Scientist: A loop tyrosine, with acidic residues all around it, marks this site on a DUF4325 domain-containing protein from Vibrio.

The target sequence is: MDTLLLGGFMTDVKVLTVSEYTTEPYGRYIDDGDGNGEEYRTDYIMPILKKGHNLIIKLDGVEDEYGSSFVVEAFANLIRKENMTYDEVKQRITFISDHQDWLDEIEYYLTEAKNDIHKRILMHG

The starting minibinder, 71 residues long, is: LEELRREYRRLLADPDATEEALRDLAKRIDRAAKEADLSREEHAIYVQMIRVLYKRGREARKAREAREGGQ

A model of the two together, with the target as the first chain:
């Protein structure tokens, strides 16, 4: 059996569509109710990444827009809370949207998280 | 956040609040709640306010469209 046919093919990339989880992505913590970033990170994103898969996250299809609390907790806190580096997030996850401003916001918060971790290392180091 | 809570009460009491005004306040509350050092219980209160504002905004749009397109 060909290694190319068994290894890496289709099993290395999974797709999540946020609107299938929630169309109202406004919450941060599980305590906030449905549509929260904590649940999305811990129960949807991280299980896929821990299996070694790469991930495509499709952002379009929500009712209005993303809350910044959701974006920070679901995505930026991969860096702060799941022991991933910024480079690992950029390598492992591709965000897809027709809304360039949503993609720019995610990038802003990923960079902010990168800087926060760097600052914490300097303070404890 | 106190000022935003006053605006929330005012807008919810205003039957003529526009979709744009409701959505704008939801975004401002979300940003402020994210930046504040809130307990989880406190944060959940603001998320409910955000949810209500977005829903009211959609209702305001539908009501406007019904007046303009119907009757």
């Amino acid at each position: 059996m060909d290694t190319l046919l068994l290894g890496g093919f289709m099993t290395d990339v999974k797709v999540l569509t946020v609107s299938e989880y929630t169309t109202e992505p406004y919450g941060r913590y599980i305590d906030d109710g449905d549509g929260n970033g904590e649940e999305y990170r811990t129960d949807y994103i991280m299980p896929i990444l821990k299996k070694g898969h790469n991930l495509i996250i499709k952002l379009d299809g929500v009712e209005d827009e993303y809350g910044s609390s959701f974006v920070v907790e679901a995505f930026a806190n991969l860096i702060r809370k799941e022991n991933m580096t910024y480079d690992e997030v950029k390598q492992r996850i591709t965000f897809i949207s027709d809304h360039q401003d949503w993609l720019d916001e995610i990038e802003y918060y990923l960079t902010e998280a990168k800087n926060d971790i760097h600052k914490r290392i300097l303070m404890h180091g | 956040l106190e000022e935003l809570r006053r605006e929330y009460r005012r807008l919810l009491a205003d039957p003529d609040a526009t979709e744009e005004a409701l959505r704008d306040l939801a975004k401002r509350i979300d940003r402020a709640a994210k930046e504040a050092d809130l307990s989880r219980e406190e944060h959940a209160i603001y998320v409910q306010m955000i949810r209500v504002l977005y829903k009211r905004g959609r209702e305001a749009r539908k009501a406007r469209e019904a007046r303009e397109g119907g009757q």

How do they meet?

Colleague: That tyrosine is the target's Tyr26. The binder's third helix lies against it and the acidic loops, while the second reaches the target's Ser68 and Ser69. All structures and binding effects here are computed predictions, not laboratory measurements. Each mutant alters the best binder so far, which we call the parent.

Scientist: Would lysine in place of His43 likely compromise the binder's hold?

Colleague: Yes, the predicted hold is far weaker. His43, on the third helix, rests against the target's Arg28 and Tyr29 and hydrogen-bonds to its Asp32. The lysine mutant has no reliable pose, so I can only infer that a compact polar ring suits this spot.

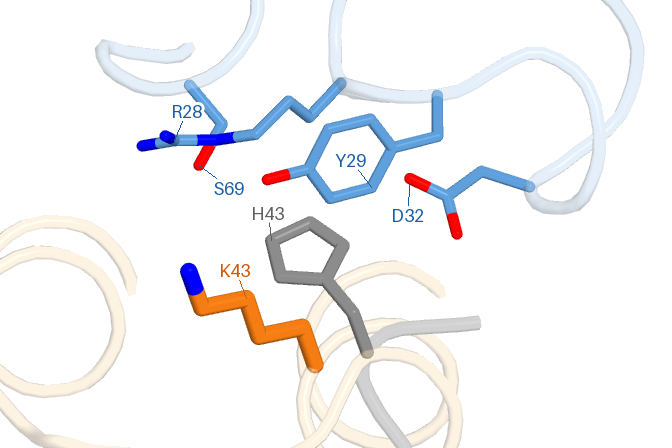
Lysine (orange) in place of His43 (gray), with the target's Arg28, Tyr29 and Asp32 in blue. Here and below, any dashes link polar atoms that lie close in one sampled model; the text goes by what most predictions agree on, which may be fewer bonds.

Scientist: Which way does predicted affinity move with lysine in place of Ala44?

Colleague: Downward, in the model. The backbone hydrogen bond to the target's Asp32 survives, but the lysine leans on its Asp31, and the binder's Arg40 loses its packing and salt bridge there. The longer side chain may displace a useful neighbour.

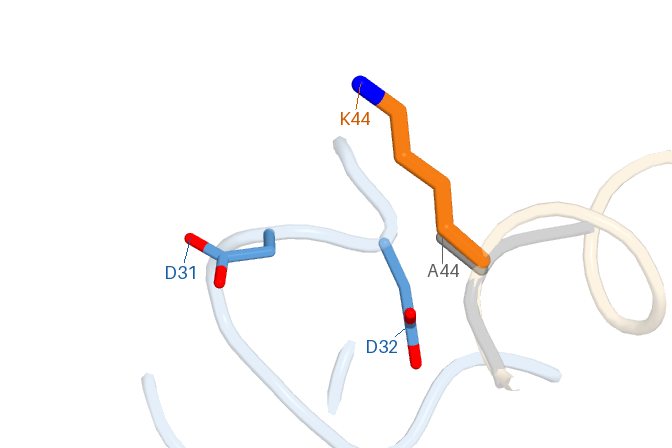
Lysine in place of Ala44, beside the target's Asp31 and Asp32.

Scientist: Could valine in place of Arg40 give a tighter modelled hold?

Colleague: No, a looser one is predicted. Arg40, on the third helix, forms salt bridges with the target's Asp31 and Glu38. Valine still touches the target's Tyr29 and Asp31 but has no charge to offer, which probably explains the loss, though contacts also shift elsewhere.

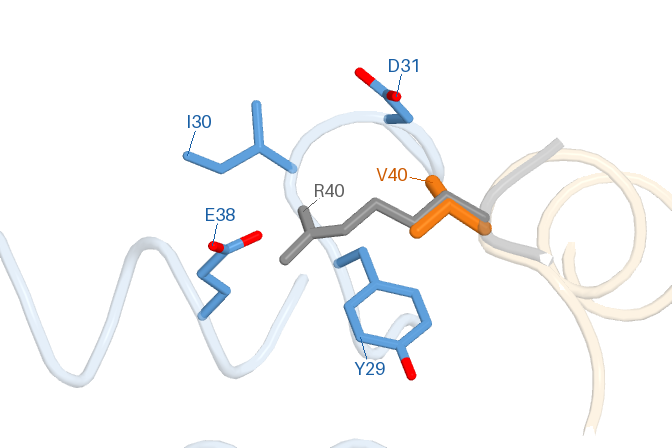
Valine in place of Arg40, with the target's Tyr29, Asp31 and Glu38.

Scientist: Is methionine in place of Lys34 an improvement or a regression?

Colleague: A predicted improvement, and this becomes the parent. From the second helix, both side chains lie against the target's Ser68, Val72 and Tyr109. An uncharged chain plausibly suits that partly hydrophobic patch better, even though the binder's Asp30 loses its hydrogen bond to the side chain of the target's Ser68.

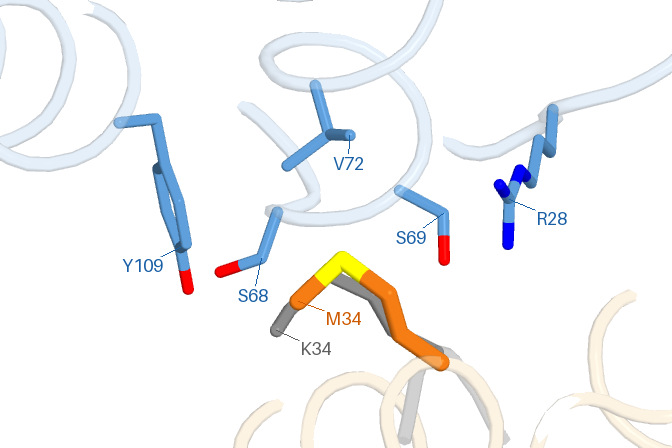
Methionine in place of Lys34, with the target's Ser68, Val72 and Tyr109.

Scientist: Does glutamate in place of Asp30 leave predicted binding intact?

Colleague: No, it impairs computed binding. Both acids hydrogen-bond from the second helix to the backbone of the target's Ser68 and Ser69, but glutamate misses the latter's side chain. The binder's Met34 and His43 also lose some packing, while its Arg51 gains some. The extra length seems to spoil a close fit.

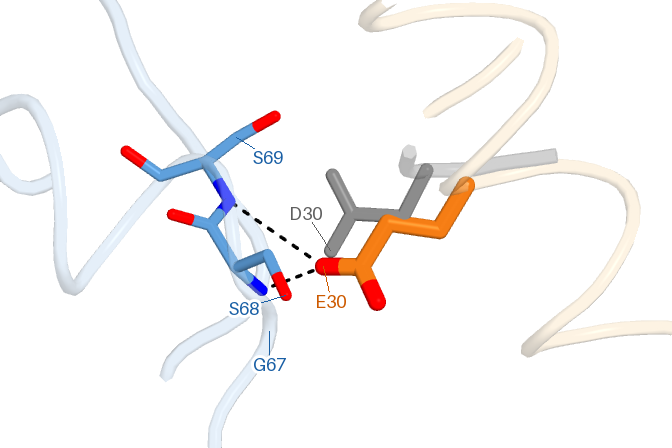
Glutamate in place of Asp30, with the target's Gly67, Ser68 and Ser69.

Scientist: Would tyrosine in place of Leu22 likely weaken the hold?

Colleague: Unlikely; the predicted hold stays about the same, and the parent keeps leucine. Neither residue makes lasting contact with the target from this part of the second helix.

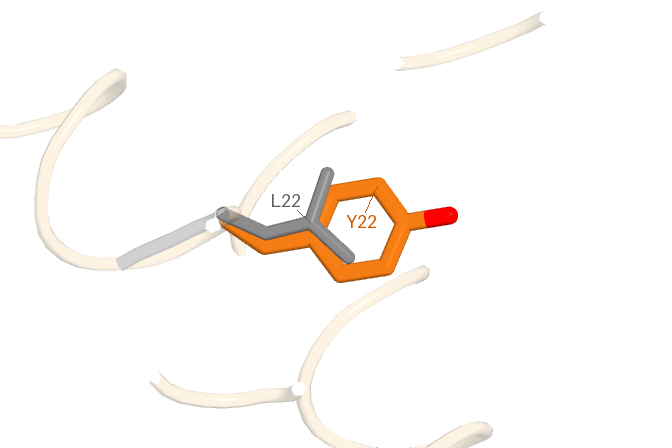
Tyrosine in place of Leu22, with no target residue near enough to show.

Scientist: Where does computed affinity go with asparagine in place of Lys27 and threonine in place of Met34?

Colleague: Sharply downward, by prediction. On the second helix, Asn27 trades packing against the target's Glu65 for a hydrogen bond. Thr34 gains hydrogen bonds to the target's Ser69 but no longer reaches its Tyr109, and the binder's Arg40 loses its bridge to the target's Asp31. The new bonds apparently cannot compensate, but neither mutation can be blamed alone.

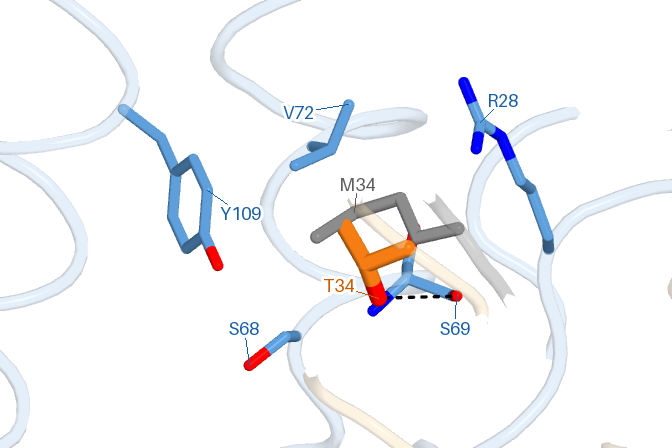
Threonine in place of Met34, with the target's Ser68, Ser69, Val72 and Tyr109.

Scientist: Could glutamine in place of Tyr54 tighten the modelled hold?

Colleague: No, it is predicted to be much looser. Tyr54, on the third helix, nestles against the target's Tyr26, Asp64 and Glu65, hydrogen-bonding to the last. Glutamine keeps only the Tyr26 contact, and the binder's Lys27 also comes off that glutamate. A broad ring with a polar tip appears well suited to spanning these loops.

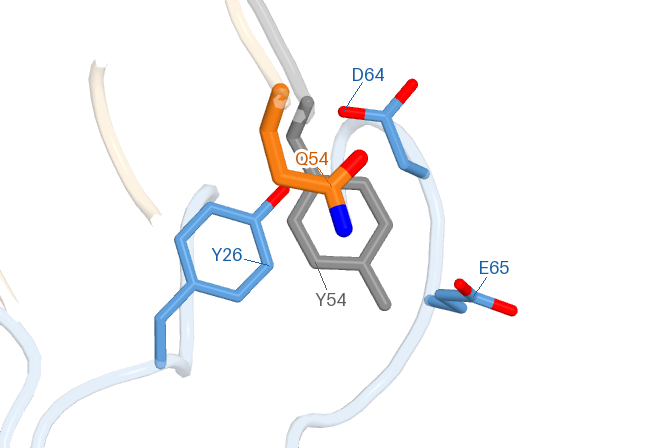
Glutamine in place of Tyr54, with the target's Tyr26, Asp64 and Glu65.

Scientist: With glutamine in place of Asp30 and tyrosine in place of Met34, is the mutant an improvement or a regression?

Colleague: A large predicted regression. Gln30 still bonds to the backbone of the target's Ser68 but loses the hydrogen bonds to its Ser69. Tyr34 touches the target's Val72 and Tyr109 and bonds to its Glu112, while leaving Ser68. Disturbing the serine contacts may be the cost, though the mutations' effects cannot be separated.

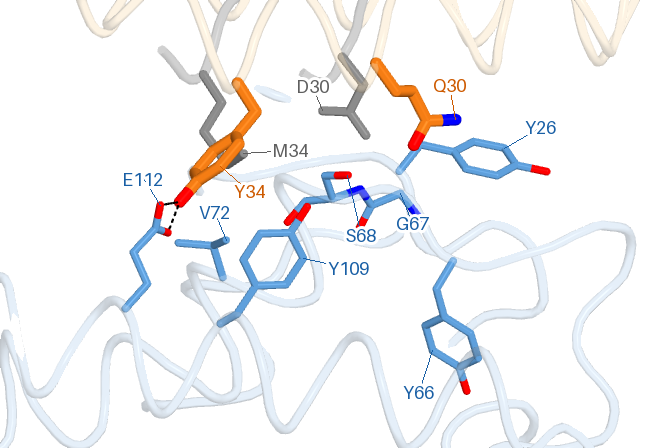
Glutamine in place of Asp30 and tyrosine in place of Met34, with the target's Gly67, Ser68, Val72, Tyr109 and Glu112.

Scientist: Does lysine in place of Arg40 preserve computed binding?

Colleague: No, predicted binding suffers. Lysine keeps the positive charge and the contact with the target's Tyr29, yet bridges to neither its Asp31 nor its Glu38. Arginine's reach and broad, forked tip probably matter as well as its charge.

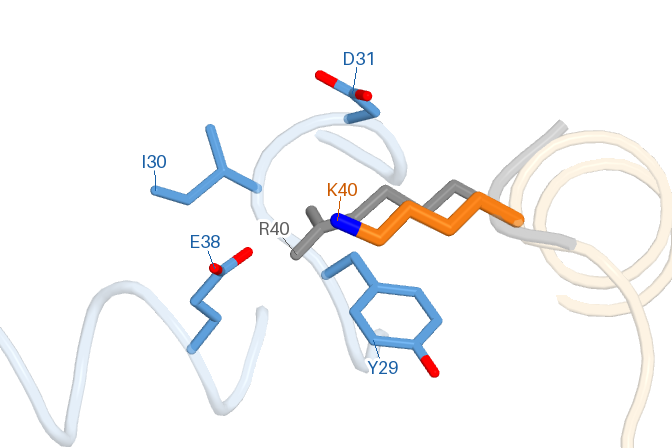
Lysine in place of Arg40, near the target's Tyr29, Asp31 and Glu38.

Scientist: Would methionine in place of Arg40 likely compromise the hold?

Colleague: Yes, it is expected to weaken. Methionine likewise retains only the target's Tyr29. Valine, lysine and methionine all keep that contact and all lose the salt bridges, suggesting that the bridges are arginine's advantage.

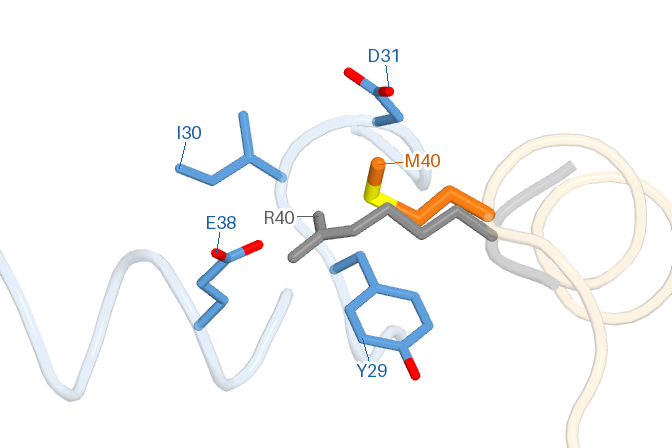
Methionine in place of Arg40, near the target's Tyr29, Asp31 and Glu38.

Scientist: Which direction does modelled affinity take with glutamine in place of Arg51?

Colleague: Downward, the prediction says. From the third helix, Arg51 hydrogen-bonds to the backbone of the target's Asp32 and Asp34. Glutamine only grazes those residues and the target's Tyr26, so it seems to offer little in exchange. A new salt bridge from the binder's Arg61 to the target's Asp64 does not rescue it.

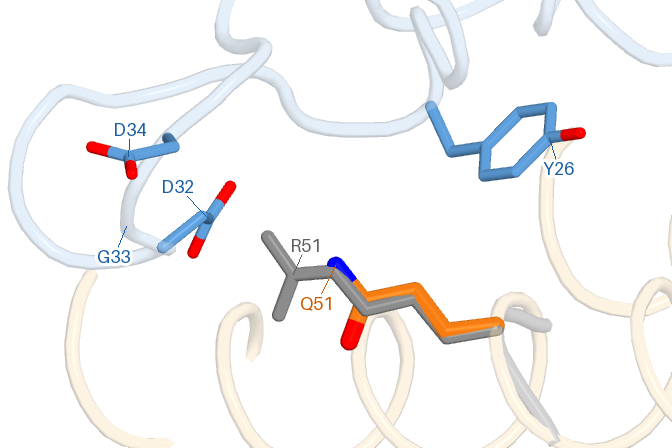
Glutamine in place of Arg51, with the target's Tyr26, Asp32 and Asp34.

Scientist: Could glycine in place of Arg51, with glutamate in place of Arg58, give a tighter predicted hold?

Colleague: No, the computed hold is far looser. Glycine gives up those backbone bonds and tends to destabilize helices. Further along the helix, Arg58 forms salt bridges with the target's Glu24, Glu63 and Asp64; glutamate loses them and puts negative charge near Glu63. Repulsion plausibly contributes, but each mutation's share is unknown.

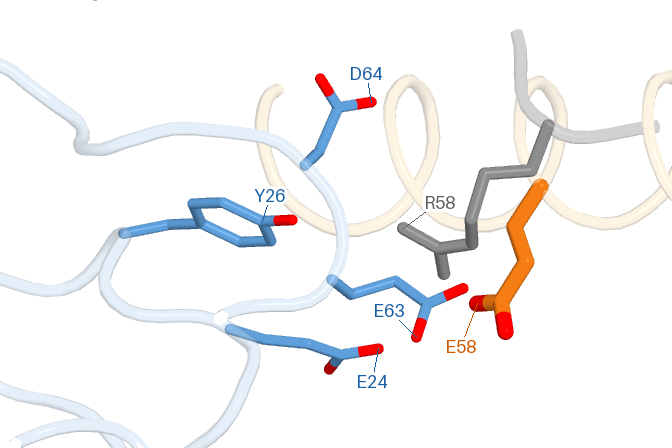
Glutamate in place of Arg58, with the target's Glu24, Glu63 and Asp64.

Scientist: Is arginine in place of Lys27 a step forward or back from the parent?

Colleague: Forward in predicted binding, making it the new parent. Arginine keeps lysine's packing against the target's Glu65 and adds a salt bridge, perhaps because its tip meets the carboxylate more easily. The binder's Arg58 also gains a hydrogen bond to the target's Tyr26.

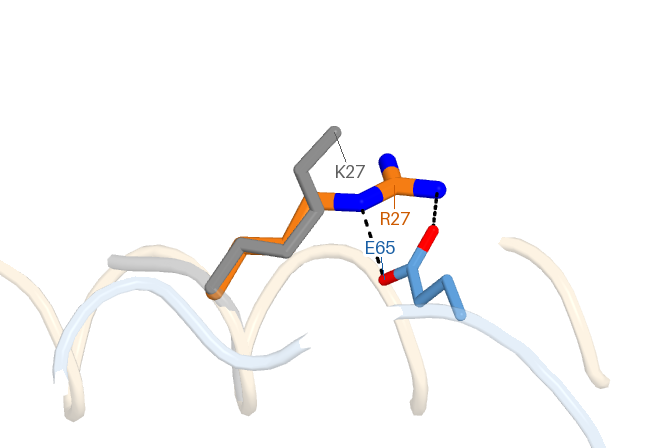
Arginine in place of Lys27, beside the target's Glu65.

Scientist: Do isoleucine in place of Ala33 and arginine in place of Lys55 leave modelled binding intact?

Colleague: Yes, they are predicted to improve it, and both pass into the parent. Neither old residue touches the target consistently. Ile33, on the second helix, just brushes the target's Ser69, while Arg55, on the third, forms a salt bridge with its Glu24. Meanwhile, the binder's Asp30 and Met34 shed some packing, and its Arg40 loses the bridge to the target's Glu38. The new bridge is a tempting explanation, but credit belongs to the pair.

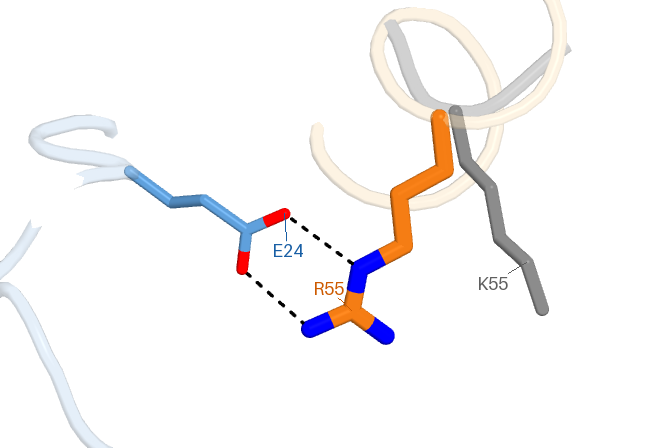
Arginine in place of Lys55, beside the target's Glu24.

Scientist: Would leucine in place of Arg23 likely loosen the hold?

Colleague: Unlikely; the modelled hold is similar, so the parent stands. Leucine, on the second helix, scarcely reaches the target's Glu65, where arginine makes a salt bridge. That bridge may be dispensable because the binder's Arg27 pairs with the same acid.

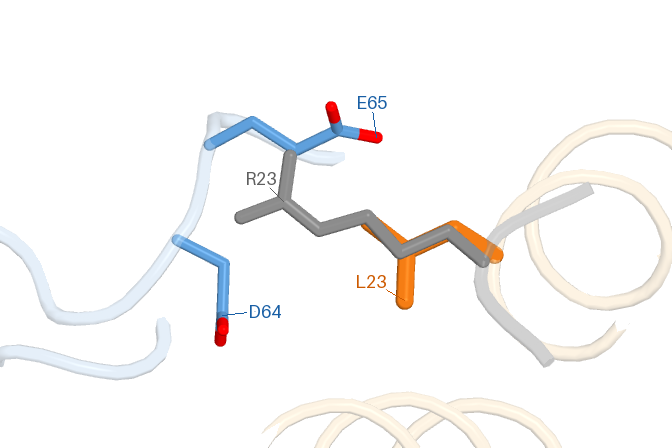
Leucine in place of Arg23, with the target's Asp64 and Glu65.

Scientist: Which way does computed affinity move with isoleucine in place of Val47?

Colleague: It is predicted to stay about level, and valine is kept. Both sit against the target's Gly27 and Asp32 from the third helix. Isoleucine also reaches its Tyr26, and the binder's Met34 and His43 gain packing. The contacts don't explain why this brings no benefit.

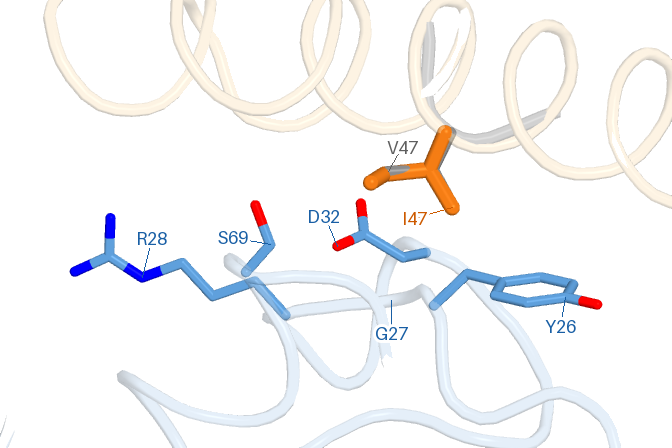
Isoleucine in place of Val47, with the target's Tyr26, Gly27 and Asp32.

Scientist: Could glutamate in place of Arg51 strengthen the predicted hold?

Colleague: No, the computed hold stays similar, and the parent is unchanged. Glutamate loses the backbone bonds to the target's Asp32 and Asp34 but stays against its Tyr26, as arginine does in this parent. That packing may distinguish it from glutamine, but the parents differ, and the contacts leave it unclear why reversing the charge is tolerated.

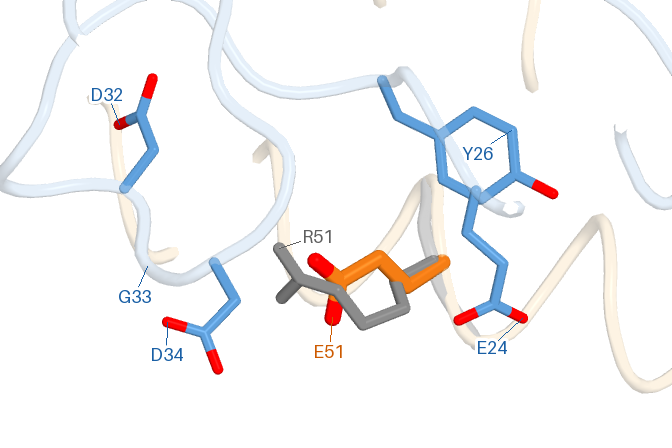
Glutamate in place of Arg51, with the target's Tyr26, Asp32 and Asp34.

Scientist: Which design is best overall?

Colleague: The one with arginine in place of Lys27, isoleucine in place of Ala33, methionine in place of Lys34 and arginine in place of Lys55. Its predicted binding is far better than the starting design's, and its interface is modelled with confidence.

Its sequence is: LEELRREYRRLLADPDATEEALRDLARRIDRAIMEADLSREEHAIYVQMIRVLYRRGREARKAREAREGGQ

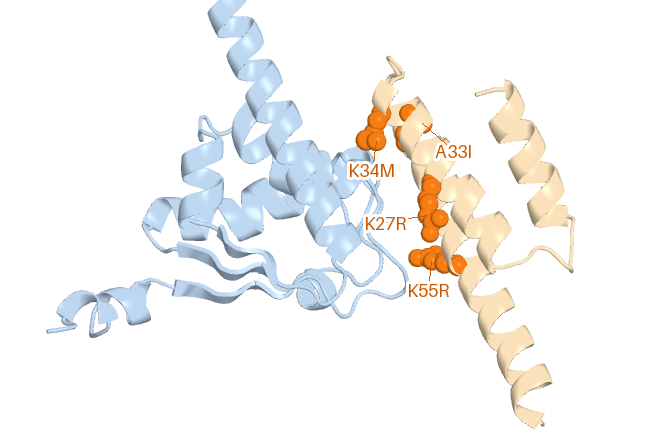
The whole final complex, with the target pale blue, the binder pale orange and side chains that differ from the start as orange spheres.

Scientist: So what does this target want from a binder?

Colleague: The predictions favor arginines facing its acidic loops and nearby acids: binder position 27 at the target's Glu65, position 40 at its Asp31 and, on evidence from paired mutations, position 55 at its Glu24 and position 58 at its Glu24, Glu63 and Asp64. Lysine is a poorer substitute at 27 and 40.

They also favor the binder's Tyr54 spanning the target's Tyr26 and Glu65, its His43 against the target's Tyr29 and Asp32, and its short Asp30 at the target's serines, with uncharged Met34 alongside. Binder positions 22, 23 and 47 tolerate the replacements tried, while 51 gives mixed results.

What they disfavor is replacing the ring at 43 with lysine or at 54 with glutamine, lengthening the acid at 30, crowding the binder's Arg40 from position 44 and, probably, putting negative charge at 58.